A binder has few obvious handles on this site of the ubiquinol-cytochrome c reductase iron-sulfur subunit from Actinomycetes. The surface is rich in glycine, proline and methionine and carries little charge. Glycine leaves the backbone exposed, while methionine offers a flexible, greasy side chain, so a binder has to satisfy polar groups and cover nonpolar ones within the same patch.

Target sequence: MAPTSVASAPAGDGAGGGDGAGLARTADIPEGGGKIFADRKIVVVQPTAGEFRAFSATCTHQGCTVDNVSGGMINCPCHGSMFNLDGTVMGGPATRPLPQVQIKVDGDTISLA

Starting antibody Fv: VH: QVQLQESGAELVRPGASVKLSCKASGYTFTNFYMNWVKQRPGQGLEWIGNINAKSGSTNYNQKFKDKATLTVDKSSNTAYIQLSSPTSEDSAVYYCTRFKVPNDYWGQGTTLTVSA VL: DIQLTQSPALMSASPGEKVTMTCSASSSIANVYWYQQKPRSSPKPWIYLTSNLASGVPARFSGSGSGTSYSLTISSMEAEDAATYYCQQINLYSSTFGGGTKLELK

Predicted structure:
């Protein structure tokens, strides 16, 4: 969270924009599900309680943004690609997994690493 | 303890609309699609369509687009398939199924017989 | 739009024989799912994500494949394996089953 005010860096961030503000709270991410941050092109999932992972929300078929996490899967609306909560493809037309995004969980806060 | 309990066997005359049900328990109904699958006696499996239990949005196999109507009742955790203008070709077992890795669940099937 | 063709439609095997059946897709897909069905029973999930055995499936079963070509293999046939096997592909908007392979005990 901390902006680096000791290093004379200006305190500057927006919600979901800077590393100091965090991306989400753990309570925002359903267990067995996830949440899509479309403005950041990131999906965050919680496959089991307390385990969080993040992926690019850019579908590997043709670049659409995935738009929901439902049925235990990350779903792309354009052509119906579905991704498991480990980023691998469950059903095409996409054939490549979603790229992993590194995150840090610090207490109740999830941020980009 | 996911369970999909389908309605009982139906015997209908041609043309008499019929509605089959699938009551879900043991999971959060609105978080999943419900799928319907047809199997005629001695034949293979045909996917009919699915419905998003939260939004009510549907997708249909083109073969069934003018035959089947999928709905849900979120308050009772029940999915429905309505078959319009049944003919003998609609005589089959109808399954509801919730696809999910690793645990797909299937209802027990409802036998529909369409006879004069 | 994705068609799945299973081969053979019917086959027999003696106890102990290796059994292989195939599922071919009309265009590239990411995974197939396999189901076992015995008479008067609903289909049972058998193999998911191409190669993972569902709970309770004997270790003699395996699945493999990629692209348009997928297979289910039984390393050593047992009498209880006589059944019809279906492959399936799915995406958000549609799903397709193959026509099935009926496996009989010889």
């Amino acid at each position: 969270m901390a902006p680096t005010s000791v290093a004379s860096a200006p305190a500057g961030d927006g919600a979901g924009g800077g590393d100091g503000a965090g991306l989400a709270r753990t309570a925002d991410i359903p267990e067995g599900g996830g949440k899509i941050f479309a403005d950041r092109k990131i999906v965050v999932v919680q496959p089991t309680a307390g385990e969080f992972r993040a992926f690019s929300a850019t579908c590997t078929h043709q670049g659409c943004t995935v738009d929901n996490v439902s049925g235990g899967m990350i779903n792309c609306p354009c052509h119906g690609s579905m991704f498991n909560l480990d980023g691998t493809v469950m059903g095409g037309p996409a054939t490549r997994p979603l790229p992993q995004v590194q995150i840090k969980v610090d207490g109740d806060t999830i941020s980009l690493a | 303890q996911v369970q999909l309990q389908e309605s009982g066997a139906e015997l209908v005359r041609p043309g008499a609309s019929v509605k089959l049900s699938c009551k879900a328990s043991g999971y959060t109904f609105t978080n999943f699609y419900m799928n319907w699958v047809k199997q005629r006696p001695g034949q293979g499996l045909e996917w009919i369509g699915n419905i998003n239990a939260k939004s009510g949005s549907t997708n249909y196999n083109q073969k069934f687009k003018d035959k089947a109507t999928l709905t849900v009742d979120k308050s009772s955790n029940t999915a429905y398939i309505q078959l319009s203008s049944p003919t003998s070709e609609d005589s089959a077992v109808y399954y509801c199924t919730r696809f999910k890795v690793p645990n797909d669940y299937w209802g027990q099937g409802t036998t529909l017989t369409v006879s004069a | 739009d994705i068609q799945l063709t299973q081969s053979p439609a019917l086959m027999s095997a003696s106890p102990g024989e290796k059994v292989t059946m195939t599922c071919s897709a009309s265009s590239s897909i990411a995974n197939v799912y396999w189901y076992q069905q015995k008479p008067r029973s609903s289909p049972k999930p058998w193999i998911y994500l191409t190669s993972n055995l569902a709970s309770g499936v004997p270790a003699r079963f395996s699945g493999s494949g990629s692209g348009t070509s997928y297979s289910l293999t039984i390393s050593s046939m047992e009498a209880e394996d006589a059944a019809t096997y279906y492959c399936q592909q799915i995406n958000l908007y549609s799903s397709t089953f193959g026509g099935g392979t009926k496996l009989e005990l010889k």

All structures and outcomes here come from computation, and none has been measured. Binder residues carry H: for the heavy chain or L: for the light chain, and target residues have no prefix. Numbering is sequential along each chain and follows no antibody scheme.

At the start, CDR-L3 lies against the target from N75 to M82, CDR-L1 meets V89 and M90, and CDR-H1 touches G71. Side chains from CDR-L2, CDR-L3 and CDR-H3 also gather around M90. Each design is made from the best one so far, called the parent, and is compared with it.

## Design 1: L:A30H

The substitution L:A30H is predicted to be harmful. In the parent, this CDR-L1 alanine rests against V89, whereas the histidine variant has no reliable placement on the target. A larger, more polar ring may fit poorly where a methyl group meets a valine. The starting design remains the parent.

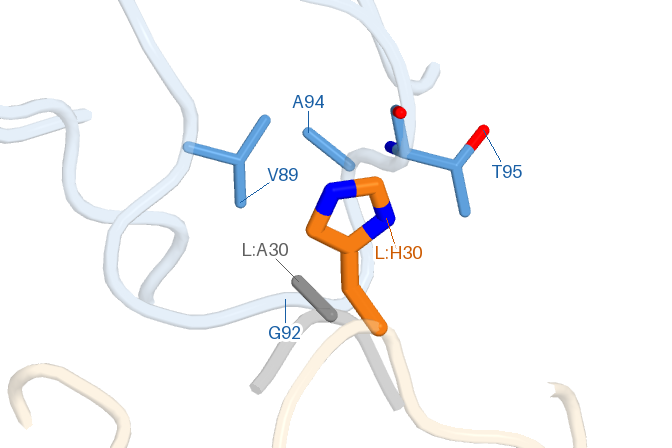
L:A30H near V89, G92, A94 and T95, with the old side chain gray, the new one orange and target residues blue, as in all close-ups. In every panel, a dashed line is a polar contact in that particular model; the text counts only contacts that most of the models share.

## Design 2: L:I90F, L:N91G, L:L92I

With L:I90F, L:N91G and L:L92I together, the modelled interaction gets weaker. In the parent's CDR-L3, L:I90 covers M82 and M90, and L:N91 touches G80. L:L92 lies against N75, G80 and M82 and shares a backbone hydrogen bond with G80. The variant's position is uncertain, and no single substitution can be blamed. All are dropped.

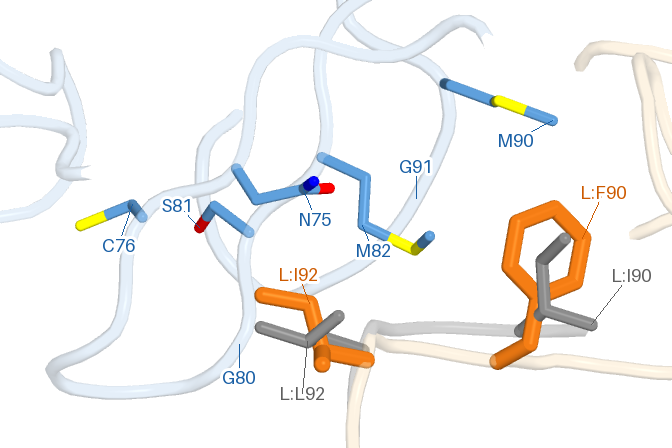
L:L92I and L:I90F, with N75, G80, M82 and M90.

## Design 3: L:N31D, L:N91I, L:L92Y

Combining L:N31D, L:N91I and L:L92Y is predicted to be very harmful. L:N31 normally hydrogen-bonds to the V89 backbone, and the other two residues meet G80. No dependable complex emerges. Aspartate lacks asparagine's hydrogen-bond donor and tyrosine is bulkier than leucine, so either may contribute, as may the loss of the amide at L:91.

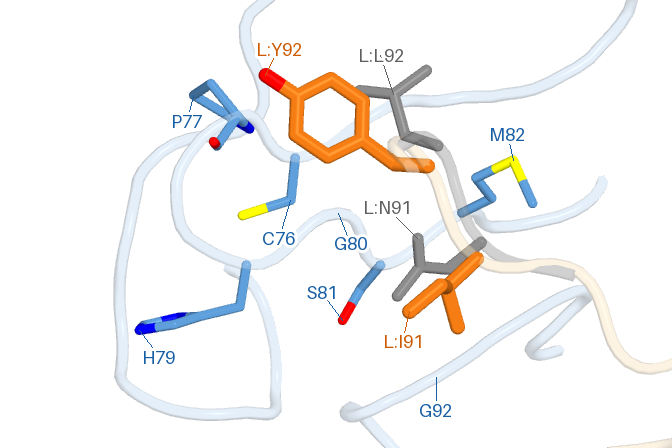
L:L92Y and L:N91I laid onto the parent's pose, near H79, G80 and M82.

## Design 4: L:Y93S

L:Y93S weakens the modelled interaction. The tyrosine, in CDR-L3, lies across P77, H79 and G80 and hydrogen-bonds to the P77 backbone. With serine, the binder finds no clear position. Serine also has a hydroxyl, but probably holds it too close to its own backbone to reach the same partner.

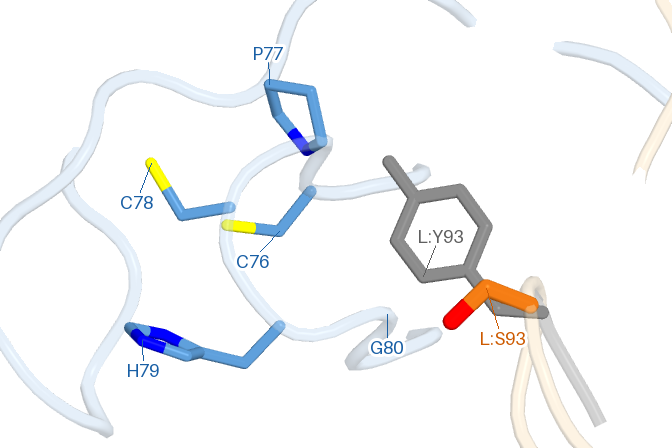
L:Y93S beside P77, H79 and G80.

## Design 5: L:Y93D

Aspartate at the same position, L:Y93D, is predicted to be harmful too, and leaves the binding geometry unresolved. A short carboxylate covers little surface and cannot donate a hydrogen bond to the P77 carbonyl, which plausibly explains the loss. The parent keeps its tyrosine.

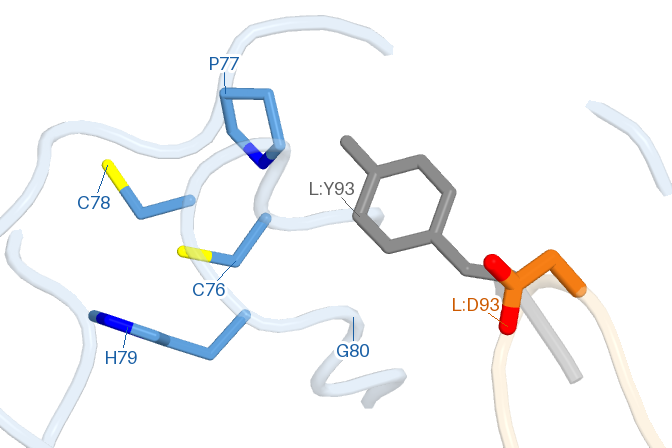
L:Y93D with the target loop from C76 to G80.

## Design 6: H:N31T, L:N31I, L:Y33W

The set H:N31T, L:N31I and L:Y33W gives a weaker modelled interaction. The parent's residues hydrogen-bond to the backbone of G71, V89 and M90, respectively. The variant cannot be placed with confidence. Threonine could preserve the first bond, which uses only backbone atoms, so the lost light-chain amide and hydroxyl are likelier causes, though neither is isolated.

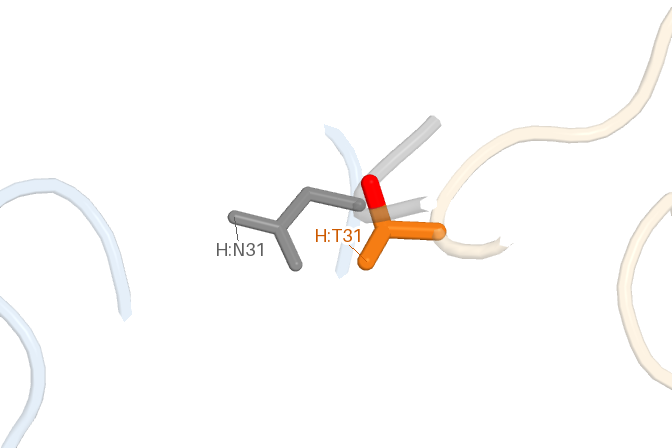
H:N31T, with no target residue close enough to be drawn.

## Design 7: L:A30I, L:N31V, L:N91T

Together, L:A30I, L:N31V and L:N91T are predicted to be harmful. They replace two contacts with V89 and one with G80, and no trustworthy arrangement results. All three new residues branch at the beta carbon, which may constrain the loops, and valine cannot reproduce the side-chain hydrogen bond of L:N31.

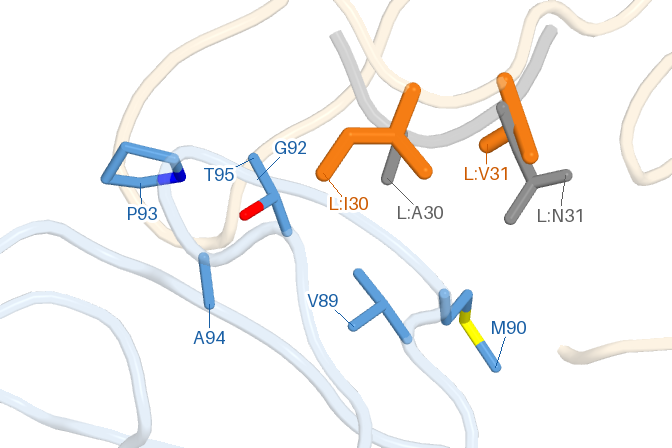
L:A30I and L:N31V near V89, M90 and T95.

## Design 8: H:F32N, L:I90S, L:N91F

The modelled interaction weakens under H:F32N, L:I90S and L:N91F. The parent has H:F32 against G71, L:I90 against M82 and M90, and L:N91 against G80, but the variant's contacts are uncertain. Two nonpolar contact residues become polar while a small amide becomes a large ring, and any of these could be costly.

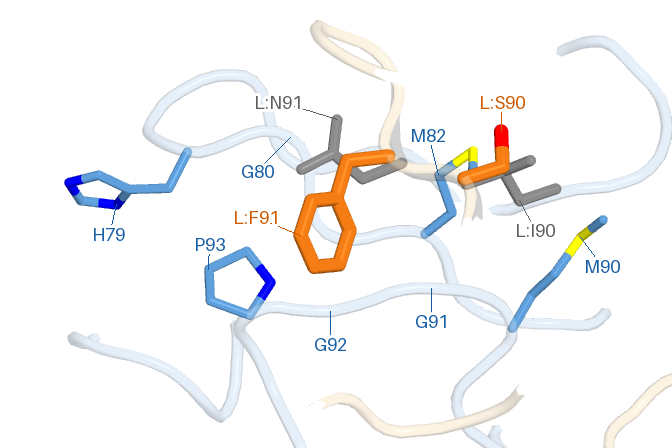
L:N91F and L:I90S superimposed on the parent's pose, near G80, M82 and M90.

## Design 9: H:K100V, L:L92M, L:Y93I

H:K100V with L:L92M and L:Y93I is predicted to be harmful. H:K100, in CDR-H3, only grazes G71 and G72, while the light-chain pair supplies much of CDR-L3's contact. The variant has no settled orientation. Losing the tyrosine fits designs 4 and 5, although the other substitutions may also matter.

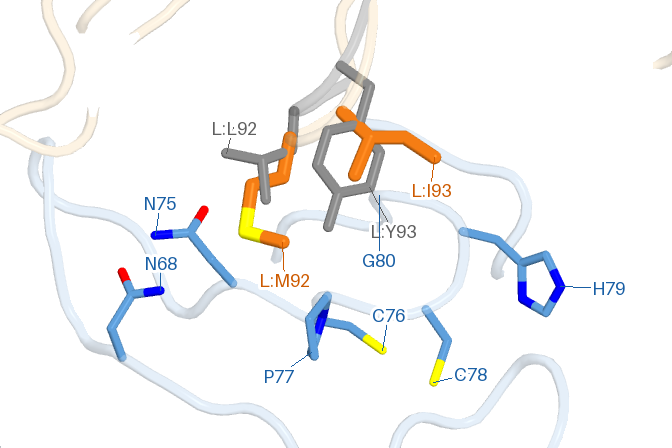
L:L92M and L:Y93I beside N75, P77, H79 and G80.

## Design 10: L:Y93V

With L:Y93V alone, the modelled interaction gets weaker, again without a well-defined complex. Valine is nonpolar, but it is short and cannot hydrogen-bond to P77. Taken with serine and aspartate, it suggests that small side chains fall short here whatever their polarity. The parent is still the starting design.

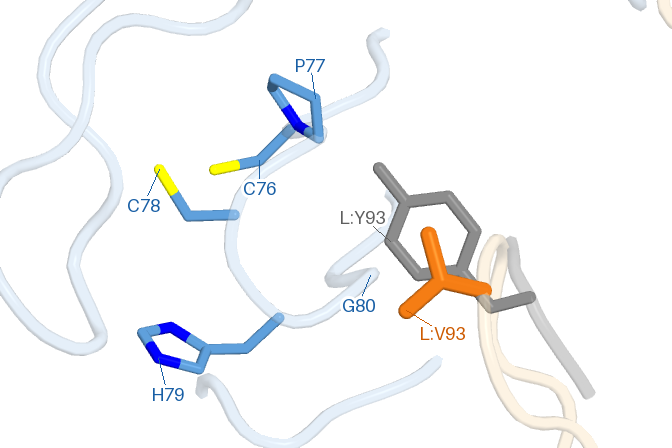
L:Y93V facing P77, H79 and G80.

## Design 11: H:D104E

H:D104E is predicted to be very helpful. Neither the aspartate nor the glutamate makes steady contact with the target from this CDR-H3 position. Elsewhere, L:N91 gains a hydrogen bond to the H79 backbone, and L:Y33 stops packing against M90.

The extra methylene may adjust the loop or the pairing of the two chains, but the contacts do not explain so large a gain. This design becomes the parent.

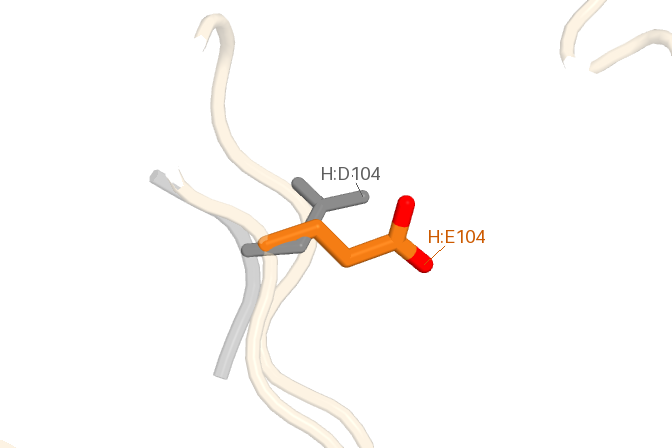
H:D104E, with no target residue near enough to show.

## Design 12: H:S57A

On the new parent, H:S57A is predicted to be harmful. This CDR-H2 residue has no persistent target contact as either serine or alanine, so the contacts offer no explanation. The parent keeps its serine.

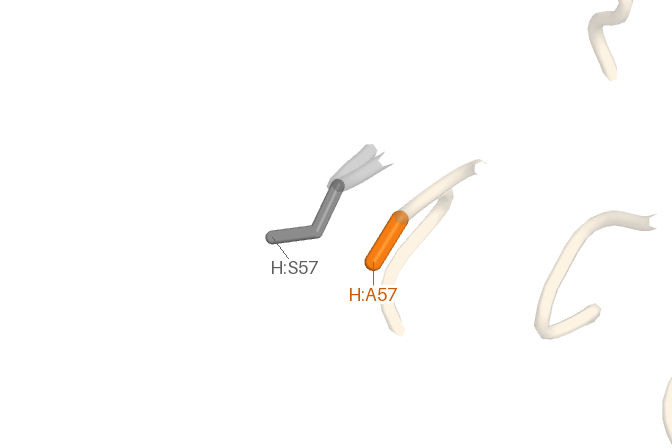
H:S57A, too far from the target for any of its residues to appear.

## Design 13: H:F99D, L:I90F, L:Y93F

The modelled interaction becomes much weaker with H:F99D, L:I90F and L:Y93F. In this parent, H:F99 touches M90, L:I90 touches M82 and L:Y93 hydrogen-bonds to P77. The variant yields no credible placement. A charge beside methionine, added bulk at L:90 and a missing hydroxyl are all plausible costs that cannot be separated here.

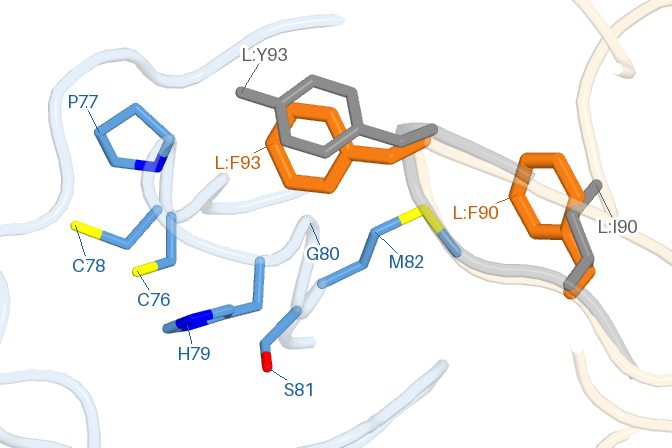
L:Y93F and L:I90F overlaid on the parent's pose, near P77, H79, G80 and M82.

## Design 14: H:N52D, H:A53P, H:S57A

The combination H:N52D, H:A53P and H:S57A makes the modelled interaction much stronger. None of these CDR-H2 residues contacts the target steadily in the parent. Now H:D52 rests against S70, while H:P53 and H:A57 still have no lasting contact.

More changes occur in neighbouring CDR-H1. H:Y33 gains packing against S70, a backbone-to-backbone hydrogen bond with G71 and a hydrogen bond to N75, while H:N31 loses its bond to G71.

Proline may stiffen CDR-H2 and help the heavy chain settle differently. Since H:S57A alone was predicted to be harmful, the gain probably comes from the other two or from the combination. All three are carried into the new parent.

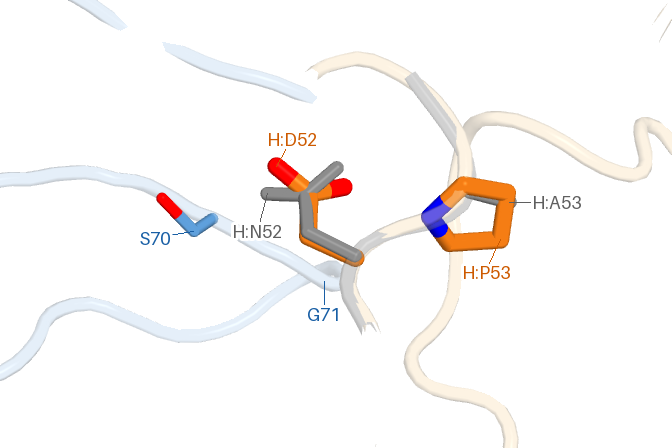
H:N52D and H:A53P near S70 and G71, with the old binder laid onto the new pose.

## Design 15: H:V101A, L:L49K, L:Y93R

As a group, H:V101A, L:L49K and L:Y93R are predicted to be harmless, with essentially no change. Alanine only brushes M90, where valine packed. Lysine trades leucine's M90 contact for a hydrogen bond to T88, and L:Y33 regains packing against M90.

Arginine gives up the tyrosine's packing but hydrogen-bonds to the backbone of both P77 and C78. Unlike the short replacements, it has both reach and a donor. Gains and losses may be cancelling, and the parent stays.

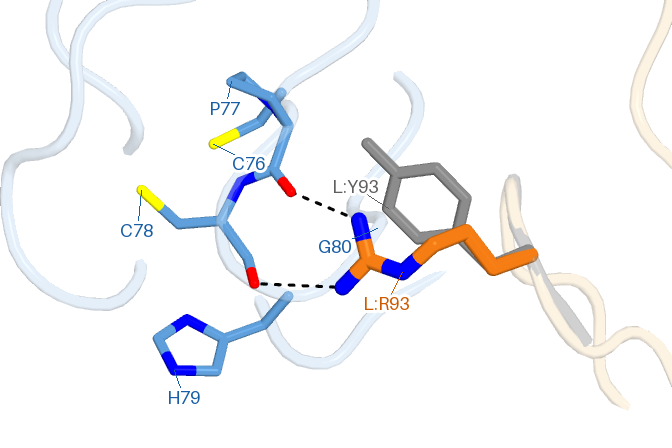
L:Y93R beside P77, C78, H79 and G80.

## Design 16: H:K54D

H:K54D is predicted to be very harmful. The CDR-H2 lysine makes only glancing contact with P30 and E31, and the aspartate makes no steady contact. Charge is a reasonable explanation, since it acts at a distance: a positive group near E31 becomes negative, close to the acidic H:D52 as well. The lysine is retained.

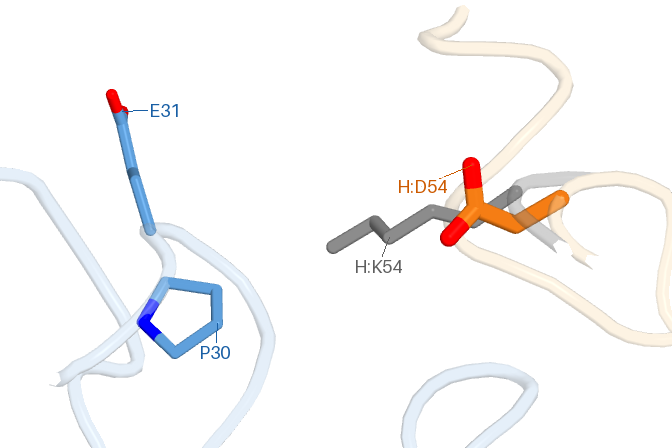
H:K54D near P30 and E31.

## Design 17: H:Y33M, H:K100Q, L:I90L

With H:Y33M, H:K100Q and L:I90L, the modelled interaction gets much weaker. The parent's H:Y33 lies against S70, G71, M73 and M82 and hydrogen-bonds to G71 and N75. H:K100 hydrogen-bonds to N84, and L:I90 meets M90 and G91. The variant's location is unclear. Losing the tyrosine's ring and hydroxyl is the leading suspect, though it is not tested alone.

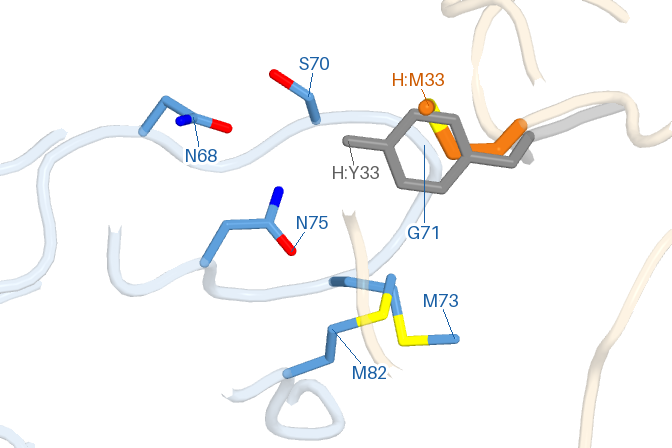
H:Y33M placed on the parent's pose, among S70, G71, M73, N75 and M82.

## Design 18: L:N31F, L:Y33M, L:L92T

L:N31F, L:Y33M and L:L92T together are predicted to be very harmful, and no convincing complex forms. The first two remove the groups that hydrogen-bond to the V89 and M90 backbone. The third shortens the side chain lying against N75, G80 and M82. Each loss may contribute, and the parent is unchanged.

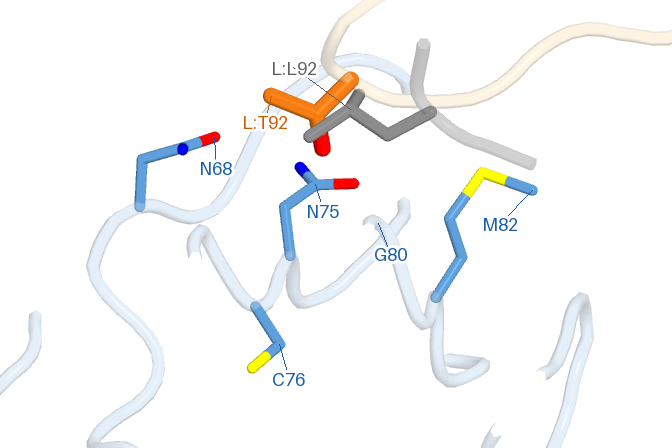
L:L92T near N75, G80 and M82.

## What this target wants

The best design overall is design 14, which carries H:N52D, H:A53P, H:S57A and H:D104E. Its modelled interaction is much stronger than that of the starting design, and its interface is predicted with confidence.

Final sequence: VH: QVQLQESGAELVRPGASVKLSCKASGYTFTNFYMNWVKQRPGQGLEWIGNIDPKSGATNYNQKFKDKATLTVDKSSNTAYIQLSSPTSEDSAVYYCTRFKVPNEYWGQGTTLTVSA VL: DIQLTQSPALMSASPGEKVTMTCSASSSIANVYWYQQKPRSSPKPWIYLTSNLASGVPARFSGSGSGTSYSLTISSMEAEDAATYYCQQINLYSSTFGGGTKLELK

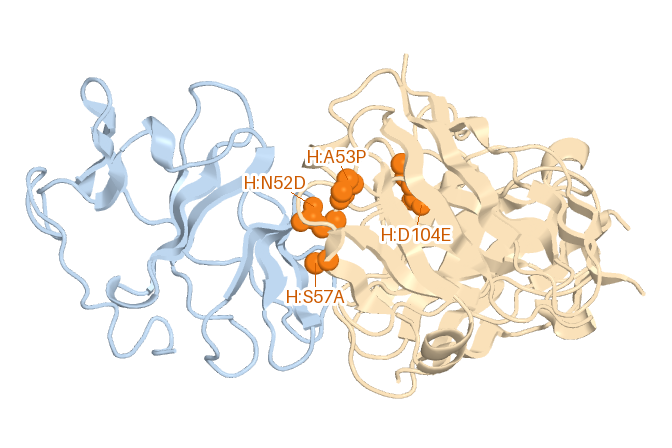
The whole final complex, with the target pale blue, the binder pale orange and side chains that differ from the start shown as orange spheres.

The predictions favor polar groups that reach the target's exposed backbone: an amide at L:31 for V89, a tyrosine at L:33 for M90, and an amide at L:91 for the glycine-rich surface around H79, G80 and G92. At L:93 they favor a long side chain that can donate a hydrogen bond to P77. Tyrosine serves, and arginine is tolerated in one combination.

Around the methionines, they favor nonpolar cover from H:F99, H:V101, L:L49, L:I90 and L:L92, with some latitude at H:101 and L:49. H:Y33 combines packing with hydrogen bonds from S70 to N75, and H:K100 reaches N84. Most of these positions were changed only in groups, so their individual importance is inferred.

The predicted gains come from positions that initially make no steady contact: glutamate at H:104, and the CDR-H2 combination of H:D52, H:P53 and H:A57. The clearest things to avoid are short side chains at L:93, histidine in place of the small L:A30, and aspartate in place of H:K54 near E31.